Our target was a protein containing a TrmB transcription regulator N-terminal domain, and we began with an 88-residue minibinder. Every structure and binding change here was predicted by computation, not observed in an experiment.

The target: MECSDIFRCLFNIGDNELKIYKKMIGRQYRVDELGKIIGKDRSTVQRILQKLIECGIVKRYRKIIKEGGGYYYVYKSLPPEELKNWINKCIEKWYSEMKNAIKNFDEFI

The starting binder: QNSSQMSRIMSINLLQAIRLLAKVLKILKKGVGPKNIKKAVKLYRKAEASLEKGAGKDPGLARGVLFLLREFVRRDPEFRPVYEAANQ

Structure prediction before any mutation:
């Protein structure tokens, strides 16, 4: 995930997305479990999860069912301290790039 | 149809914002009196508008680039007088 995309995405996160992100801090959930927790149908939860995955703050993991050979998905949030560190690193990168561009403007024309 | 055209528009608007911020610094180096602060804030507002225009109809991108610009001027000692005057 590029730094420019995280801020675009974070400013598009609503209350349901934030609620789901918080539930998965330090814990893994399946889609149907999250549906029961937030009172939304499966398709709504899947849409929210896809948005959070595209933001880079939620990851999907495939779990292999030992008998029968199938699988299912669980979801987990990026820990808040790691998200904070990532945001701070992106702010530092942006600051440096803007400062350099302003300093050297005539060389960029 | 042309996503590279949208990316190009954003790059042009960013360059325009950078040019305006360079002009803000030039004004502030002459002094931070009320007249110069007023001029600098006006140019800074135009830099905000340029980035917002470059984001087009994407409200998350607009909010994101404005957040980053405001964070830049908040943190930079040379821009602090403009930040205080524009965002207080």
């Amino acid at each position: 995930m590029e730094c420019s995309d995280i801020f675009r995405c974070l400013f598009n996160i609503g209350d349901n997305e934030l609620k789901i992100y918080k539930k998965m801090i330090g814990r893994q959930y399946r889609v149907d479990e999250l549906g029961k927790i937030i009172g939304k149908d499966r398709s709504t939860v899947q849409r929210i999860l896809q948005k959070l995955i595209e933001c880079g703050i939620v990851k999907r993991y495939r779990k292999i069912i030992k008998e029968g050979g199938g699988y299912y998905y669980v979801y987990k949030s990026l820990p808040p301290e790691e998200l904070k560190n990532w945001i701070n690193k992106c702010i530092e990168k942006w600051y440096s790039e803007m400062k350099n561009a302003i300093k050297n403007f005539d060389e960029f024309i | 149809q042309n996503s590279s055209q949208m990316s190009r528009i954003m790059s042009i608007n960013l360059l325009q914002a950078i040019r305006l911020l360079a002009k803000v610094l030039k004004i502030l180096k002459k002094g931070v009196g009320p007249k110069n602060i007023k001029k600098a804030v006006k140019l800074y507002r135009k830099a905000e508008a340029s980035l917002e225009k470059g984001a087009g109809k994407d409200p998350g991108l607009a909010r994101g680039v404005l957040f980053l610009l405001r964070e830049f001027v908040r943190r930079d000692p040379e821009f602090r007088p403009v930040y205080e005057a524009a965002n207080q």

Let's look at how it sat. The binder's third helix laid Phe67, Leu68 and Phe72 across a hydrophobic target surface including Phe7, Phe11, Ile91, Trp94 and Met98. From its first helix, Ile18 reached target Ile102 and Phe105. Charges paired up too: binder Asp58 with target Arg8, and binder Asp76 and Glu78 with target Lys99. Each trial made replacements in the best design so far, which I'll call the parent.

## Trial 1

With N2P/M10P, the binder was predicted to hold the target more firmly, and it became the parent. Neither loop position made steady target contact, before or after. Nearby, binder Gln5 settled against target Trp94, although the two chains' positively charged Arg8 residues also drew close. Proline restricts the backbone, so one or both replacements may have helped by shaping the loop.

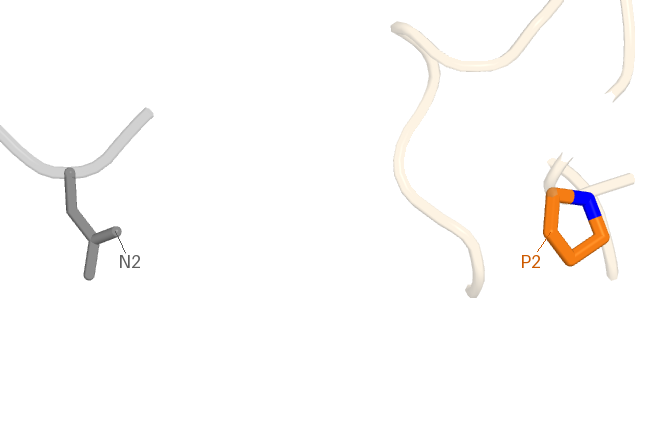
N2P, with the old binder overlaid on the new pose: old side chain gray, new orange, and no target residues (blue elsewhere) close enough to draw. Only one of the repeated predictions is pictured each time, with dashes for its possible hydrogen bonds; the text follows the consensus of the predictions, so the two can differ.

## Trial 2

Put simply, S7A/L14S made the binder stick less tightly in the prediction, so the parent stayed. Binder Ser7 had grazed target Ser4, and binder Leu14 target Met98; neither successor kept steady contact. The pose shifted, and binder Arg8 lost its salt bridge to target Asp5. Perhaps lightly touching residues helped position their neighbours.

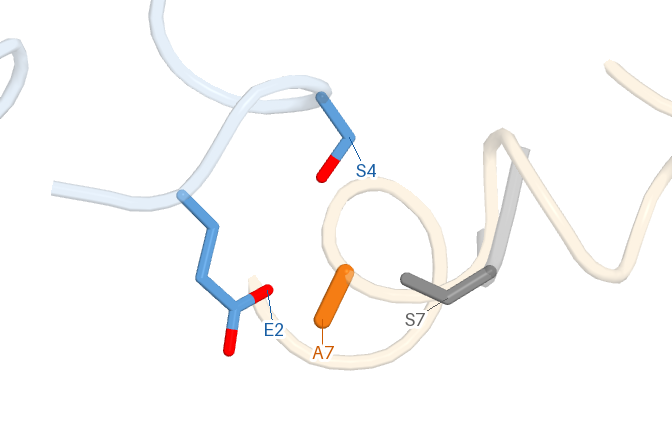
S7A near target Glu2 and Ser4, with the old binder overlaid on the new pose.

## Trial 3

The binder bearing R19V/D58Y was predicted to underperform the parent badly, and was dropped. In the first helix, valine still lay against target Phe105, as arginine had. But binder Tyr58 lost the packing and salt bridge that aspartate had made with target Arg8. That missing charge pair seemed the likelier culprit, though the replacements weren't separated.

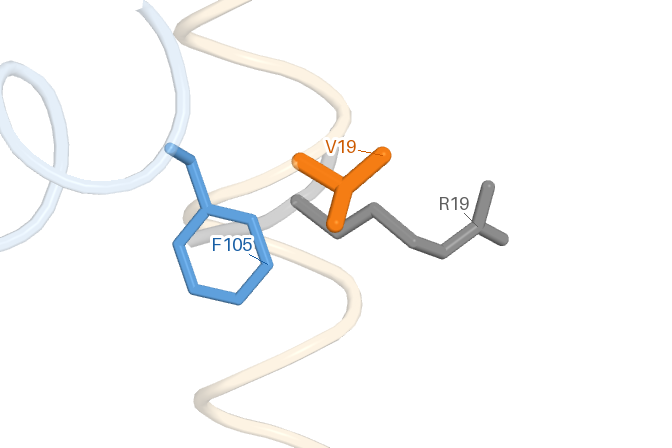
R19V beside target Phe105.

## Trial 4

The computed interface for M6K/E78D was about as good as that of the parent, which stayed. Binder Asp78, though shorter, preserved the salt bridge to target Lys99. Binder Lys6 gave up methionine's contact with target Trp94, suggesting that this particular loop contact was dispensable.

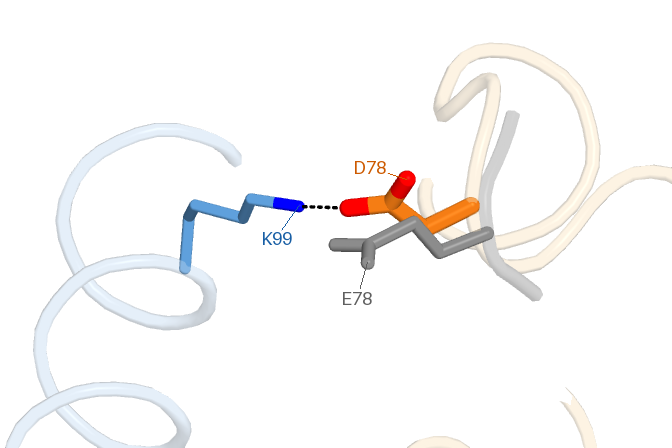
E78D beside target Lys99.

## Trial 5

With G60N/F79L, the modelled binder held the target far less firmly, and was set aside. Binder Asn60 hydrogen-bonded to target Asn12, as glycine's backbone had, and added packing there and on target Arg8. In the fourth helix, however, Leu79 lost phenylalanine's contact with target Ile102. The added polar contact may not have repaid that hydrophobic loss.

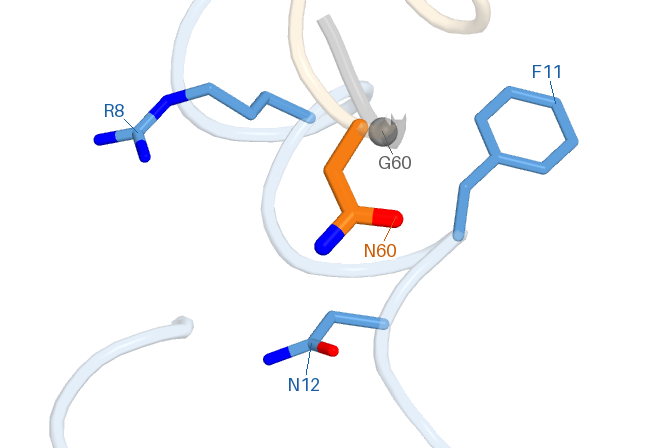
G60N among target Arg8, Phe11 and Asn12.

## Trial 6

D58P/F72Q made the binder stick far less tightly, by prediction, and wasn't kept. No reliable pose emerged, so we can only consider what was removed: the acid facing target Arg8, and a ring nestled among target Tyr95, Met98, Lys99 and Ile102. Polar glutamine would probably suit that greasy site poorly.

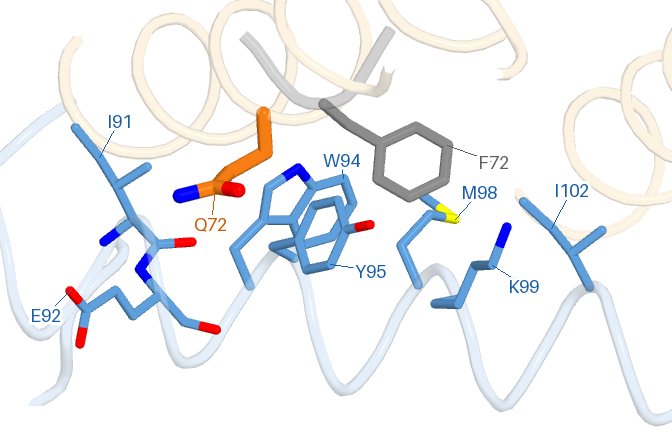
F72Q overlaid on the earlier pose, among target residues including Tyr95, Met98, Lys99 and Ile102.

## Trial 7

The binder bearing E71D/E78P fell far below the parent in predicted binding, and was discarded. It couldn't be placed reliably either. Binder Glu71 had leaned on target Ile91, and binder Glu78 had paired with target Lys99. Aspartate is shorter and less comfortable in helices, while proline has no charge; either could have mattered.

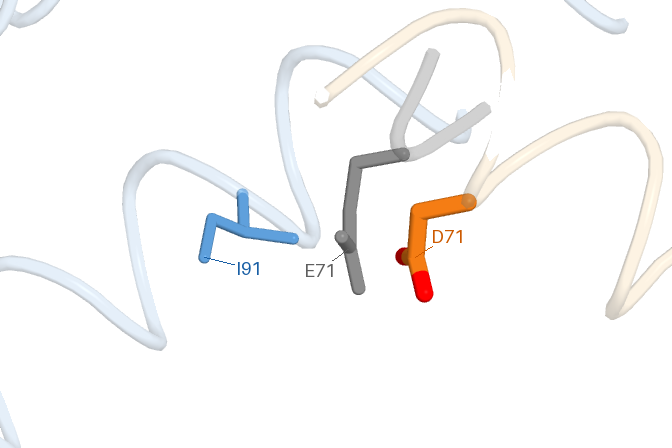
E71D beside target Ile91.

## Trial 8

For M6Y/D58E, the predicted interface was worse, and the parent remained. Binder Tyr6 kept methionine's contact with target Trp94. Binder Glu58, though, only brushed target Arg8, losing the salt bridge, and nearby Gly60 lost its backbone hydrogen bond to target Asn12. Apparently the acid's length mattered as well as its charge.

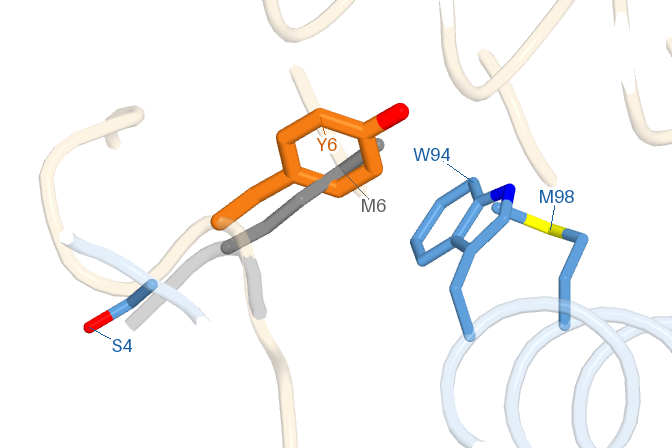
M6Y near target Ser4, Trp94 and Met98.

## Trial 9

With R8L/F67M, the binder was expected to hold less firmly, and went no further. Binder Leu8 rested on target Ser4, Phe7 and Arg8, removing the like-charge encounter but also the salt bridge to target Asp5. Binder Met67 lost phenylalanine's hold on target Phe7, Phe11 and Ile91, and binder Asp58 lost its salt bridge. Those losses presumably outweighed the new loop contacts.

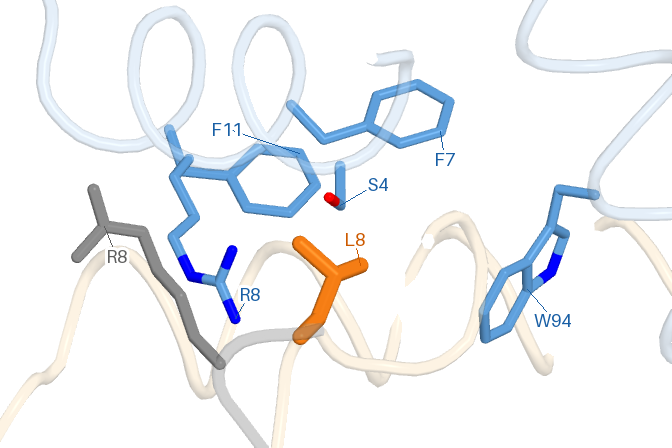
R8L near target Ser4, Phe7 and Arg8, with the old binder overlaid on the new pose.

## Trial 10

In short, Q5R/A22M loosened predicted binding, so the parent stood. Binder Met22 pressed against target Ile102 and Phe105, which alanine had hardly reached. Binder Arg5 met target Glu97, abandoning glutamine's contacts with target Cys3, Ser4 and Trp94. The loop may have lost more than the helix gained.

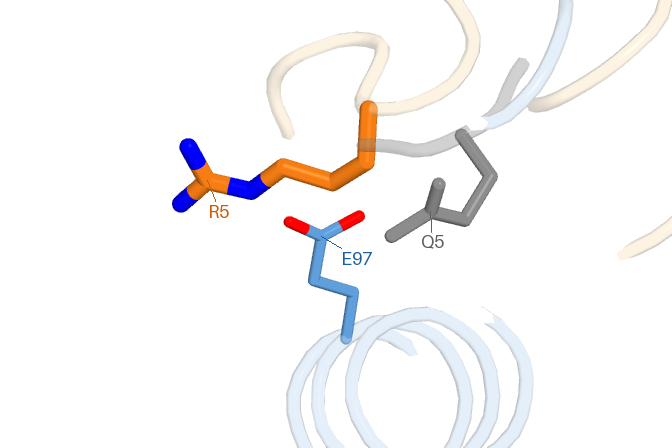
Q5R beside target Glu97, with the old binder overlaid on the new pose.

## Trial 11

The binder bearing S3L/M6F outperformed the parent in the prediction and took its place. Binder Ser3 had only skimmed target Lys93 and Glu97; leucine covered target Trp94, Glu97 and Met98, with a backbone hydrogen bond to Glu97. Binder Phe6 retained methionine's contact with Trp94, added target Cys3, Ser4 and Lys93, and hydrogen-bonded through its backbone to target Glu2.

Binder Gln5 and Ser7 gained backbone hydrogen bonds too. Plausibly, the larger hydrophobic side chains anchored the loop around target Trp94, although we can't credit either alone.

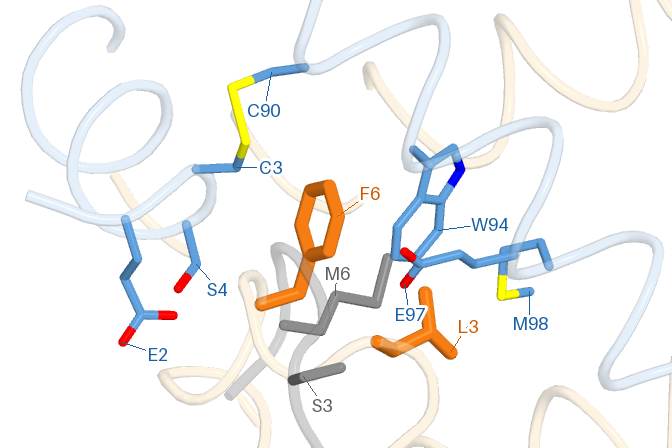
S3L/M6F among target residues including Glu2, Cys3, Trp94, Glu97 and Met98.

## Trial 12

The modelled interface for R8K/L21F was worse than that of the new parent, which stayed. Binder Phe21 added target Met98 to leucine's contact with target Ile102. Binder Lys8 kept the salt bridge to target Asp5, but lost arginine's packing and its backbone hydrogen bond to target Ser4. Neighbouring hydrogen bonds went too, suggesting a less securely seated loop.

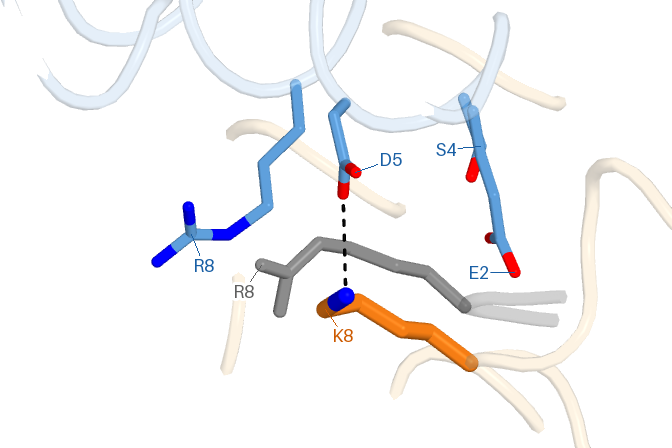
R8K near target Glu2, Ser4, Asp5 and Arg8.

## Trial 13

With L61Y/F67R, the predicted hold was far weaker, and the pair was dropped. Binder Tyr61 only grazed target Arg8, where leucine had packed. Binder Arg67 kept target Phe11 but lost target Phe7 and Ile91. A charged group was probably a poor substitute for a ring in that hydrophobic patch.

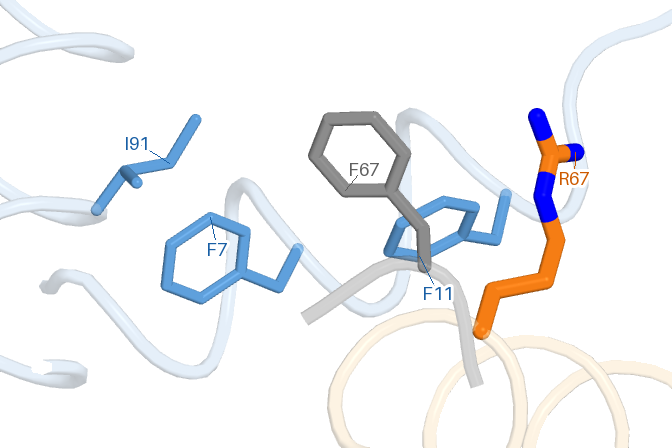
F67R facing target Phe7, Phe11 and Ile91.

## Trial 14

Put simply, D58H/F67K made the modelled binder stick far less tightly, leaving the parent in place. There was no trustworthy pose to inspect. Chemically, mostly neutral histidine would forfeit the salt bridge to target Arg8, while lysine would bring charge to target Phe7, Phe11 and Ile91.

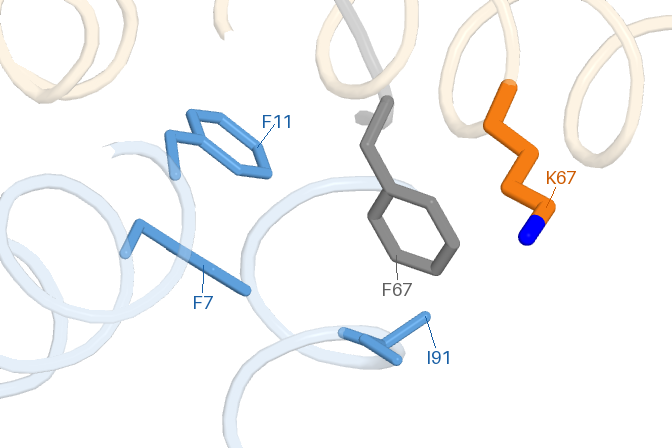
F67K facing target Phe7, Phe11 and Ile91.

## Trial 15

The binder bearing R19T/L68I greatly underperformed the parent in the computation, and wasn't retained. Binder Thr19 still met target Phe105. Binder Ile68 still met target Phe7 and Trp94, but its backbone hydrogen bond to Trp94 vanished, as did binder Gln5's backbone bonds to the target. Isoleucine branches near the backbone and may have strained the helix, but the contacts only partly explained so large a drop.

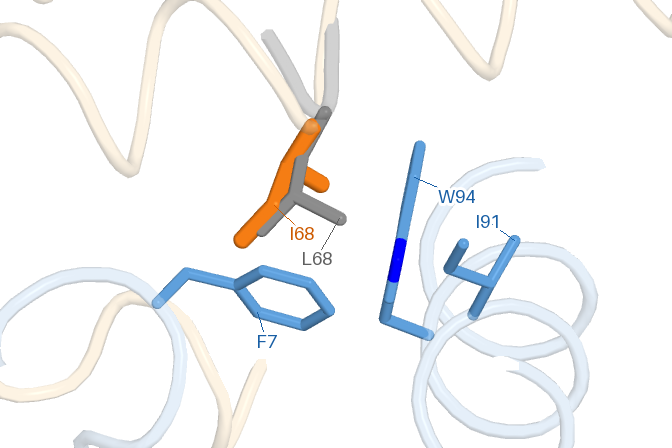
L68I among target Phe7, Ile91 and Trp94.

## Trial 16

For R63M/F67S, the computed interface was far worse, so the parent remained. Binder Met63 still touched target Phe11 but lost arginine's hydrogen bond to its backbone. Binder Ser67 also touched Phe11, but no longer target Phe7 or Ile91. Serine was probably too small and polar to cover that patch.

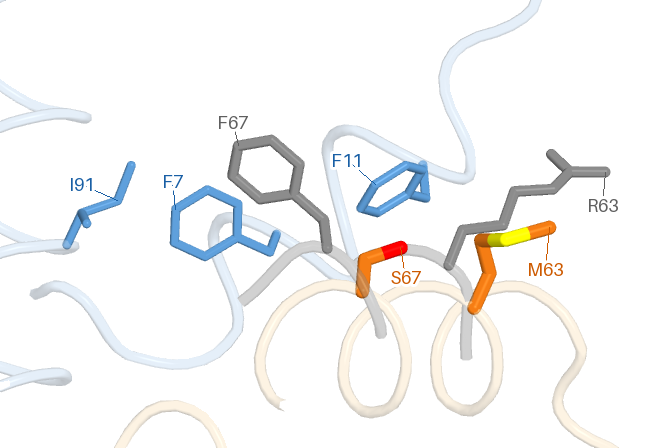
R63M/F67S near target Phe7, Phe11 and Ile91.

## Trial 17

With L61Y/L68M, the binder was predicted to hold far less firmly, and was set aside. Binder Tyr61 kept leucine's packing against target Arg8. Binder Met68 added target Ile91 to its contacts with target Phe7 and Trp94, yet lost the backbone hydrogen bond to Trp94, and binder Gln5's backbone bonds disappeared again. Leucine's exact shape at 68 may have mattered, though L61Y had also featured in another large loss.

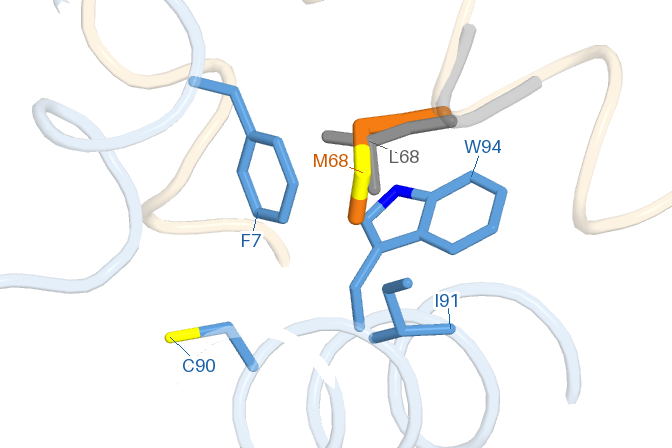
L68M among target Phe7, Cys90, Ile91 and Trp94.

## The design and its target

The best design came from trial 11 and carried N2P/S3L/M6F/M10P. Its predicted binding was far better than at the start, with a confidently modelled interface.

Its sequence: QPLSQFSRIPSINLLQAIRLLAKVLKILKKGVGPKNIKKAVKLYRKAEASLEKGAGKDPGLARGVLFLLREFVRRDPEFRPVYEAANQ

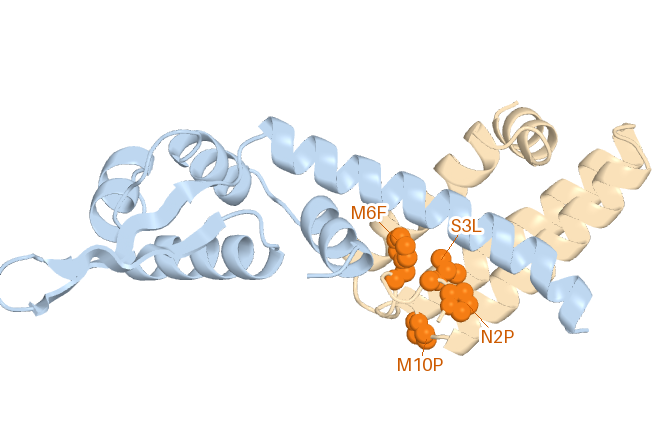
The final complex, target pale blue and binder pale orange, with side chains that differ from the start as orange spheres.

So what did this target want? Replacements always came in pairs, so lessons about single positions remain inferences. The predictions favored a hydrophobic core of binder Phe67, Leu68 and Phe72, flanked by Ile18 and Phe79. They favored a proline-containing opening loop, with Leu3 and Phe6 against target Trp94 and binder Gln5 and Arg8 supplying backbone hydrogen bonds. Around the edge, they favored binder Asp58 facing target Arg8, binder Arg63 reaching target Phe11's backbone, and acids facing target Lys99, with either length tolerated at binder position 78.

They argued against charged or polar side chains in the core, against disturbing binder Asp58, and against assuming that a similar residue, such as isoleucine for leucine, would fit the same way.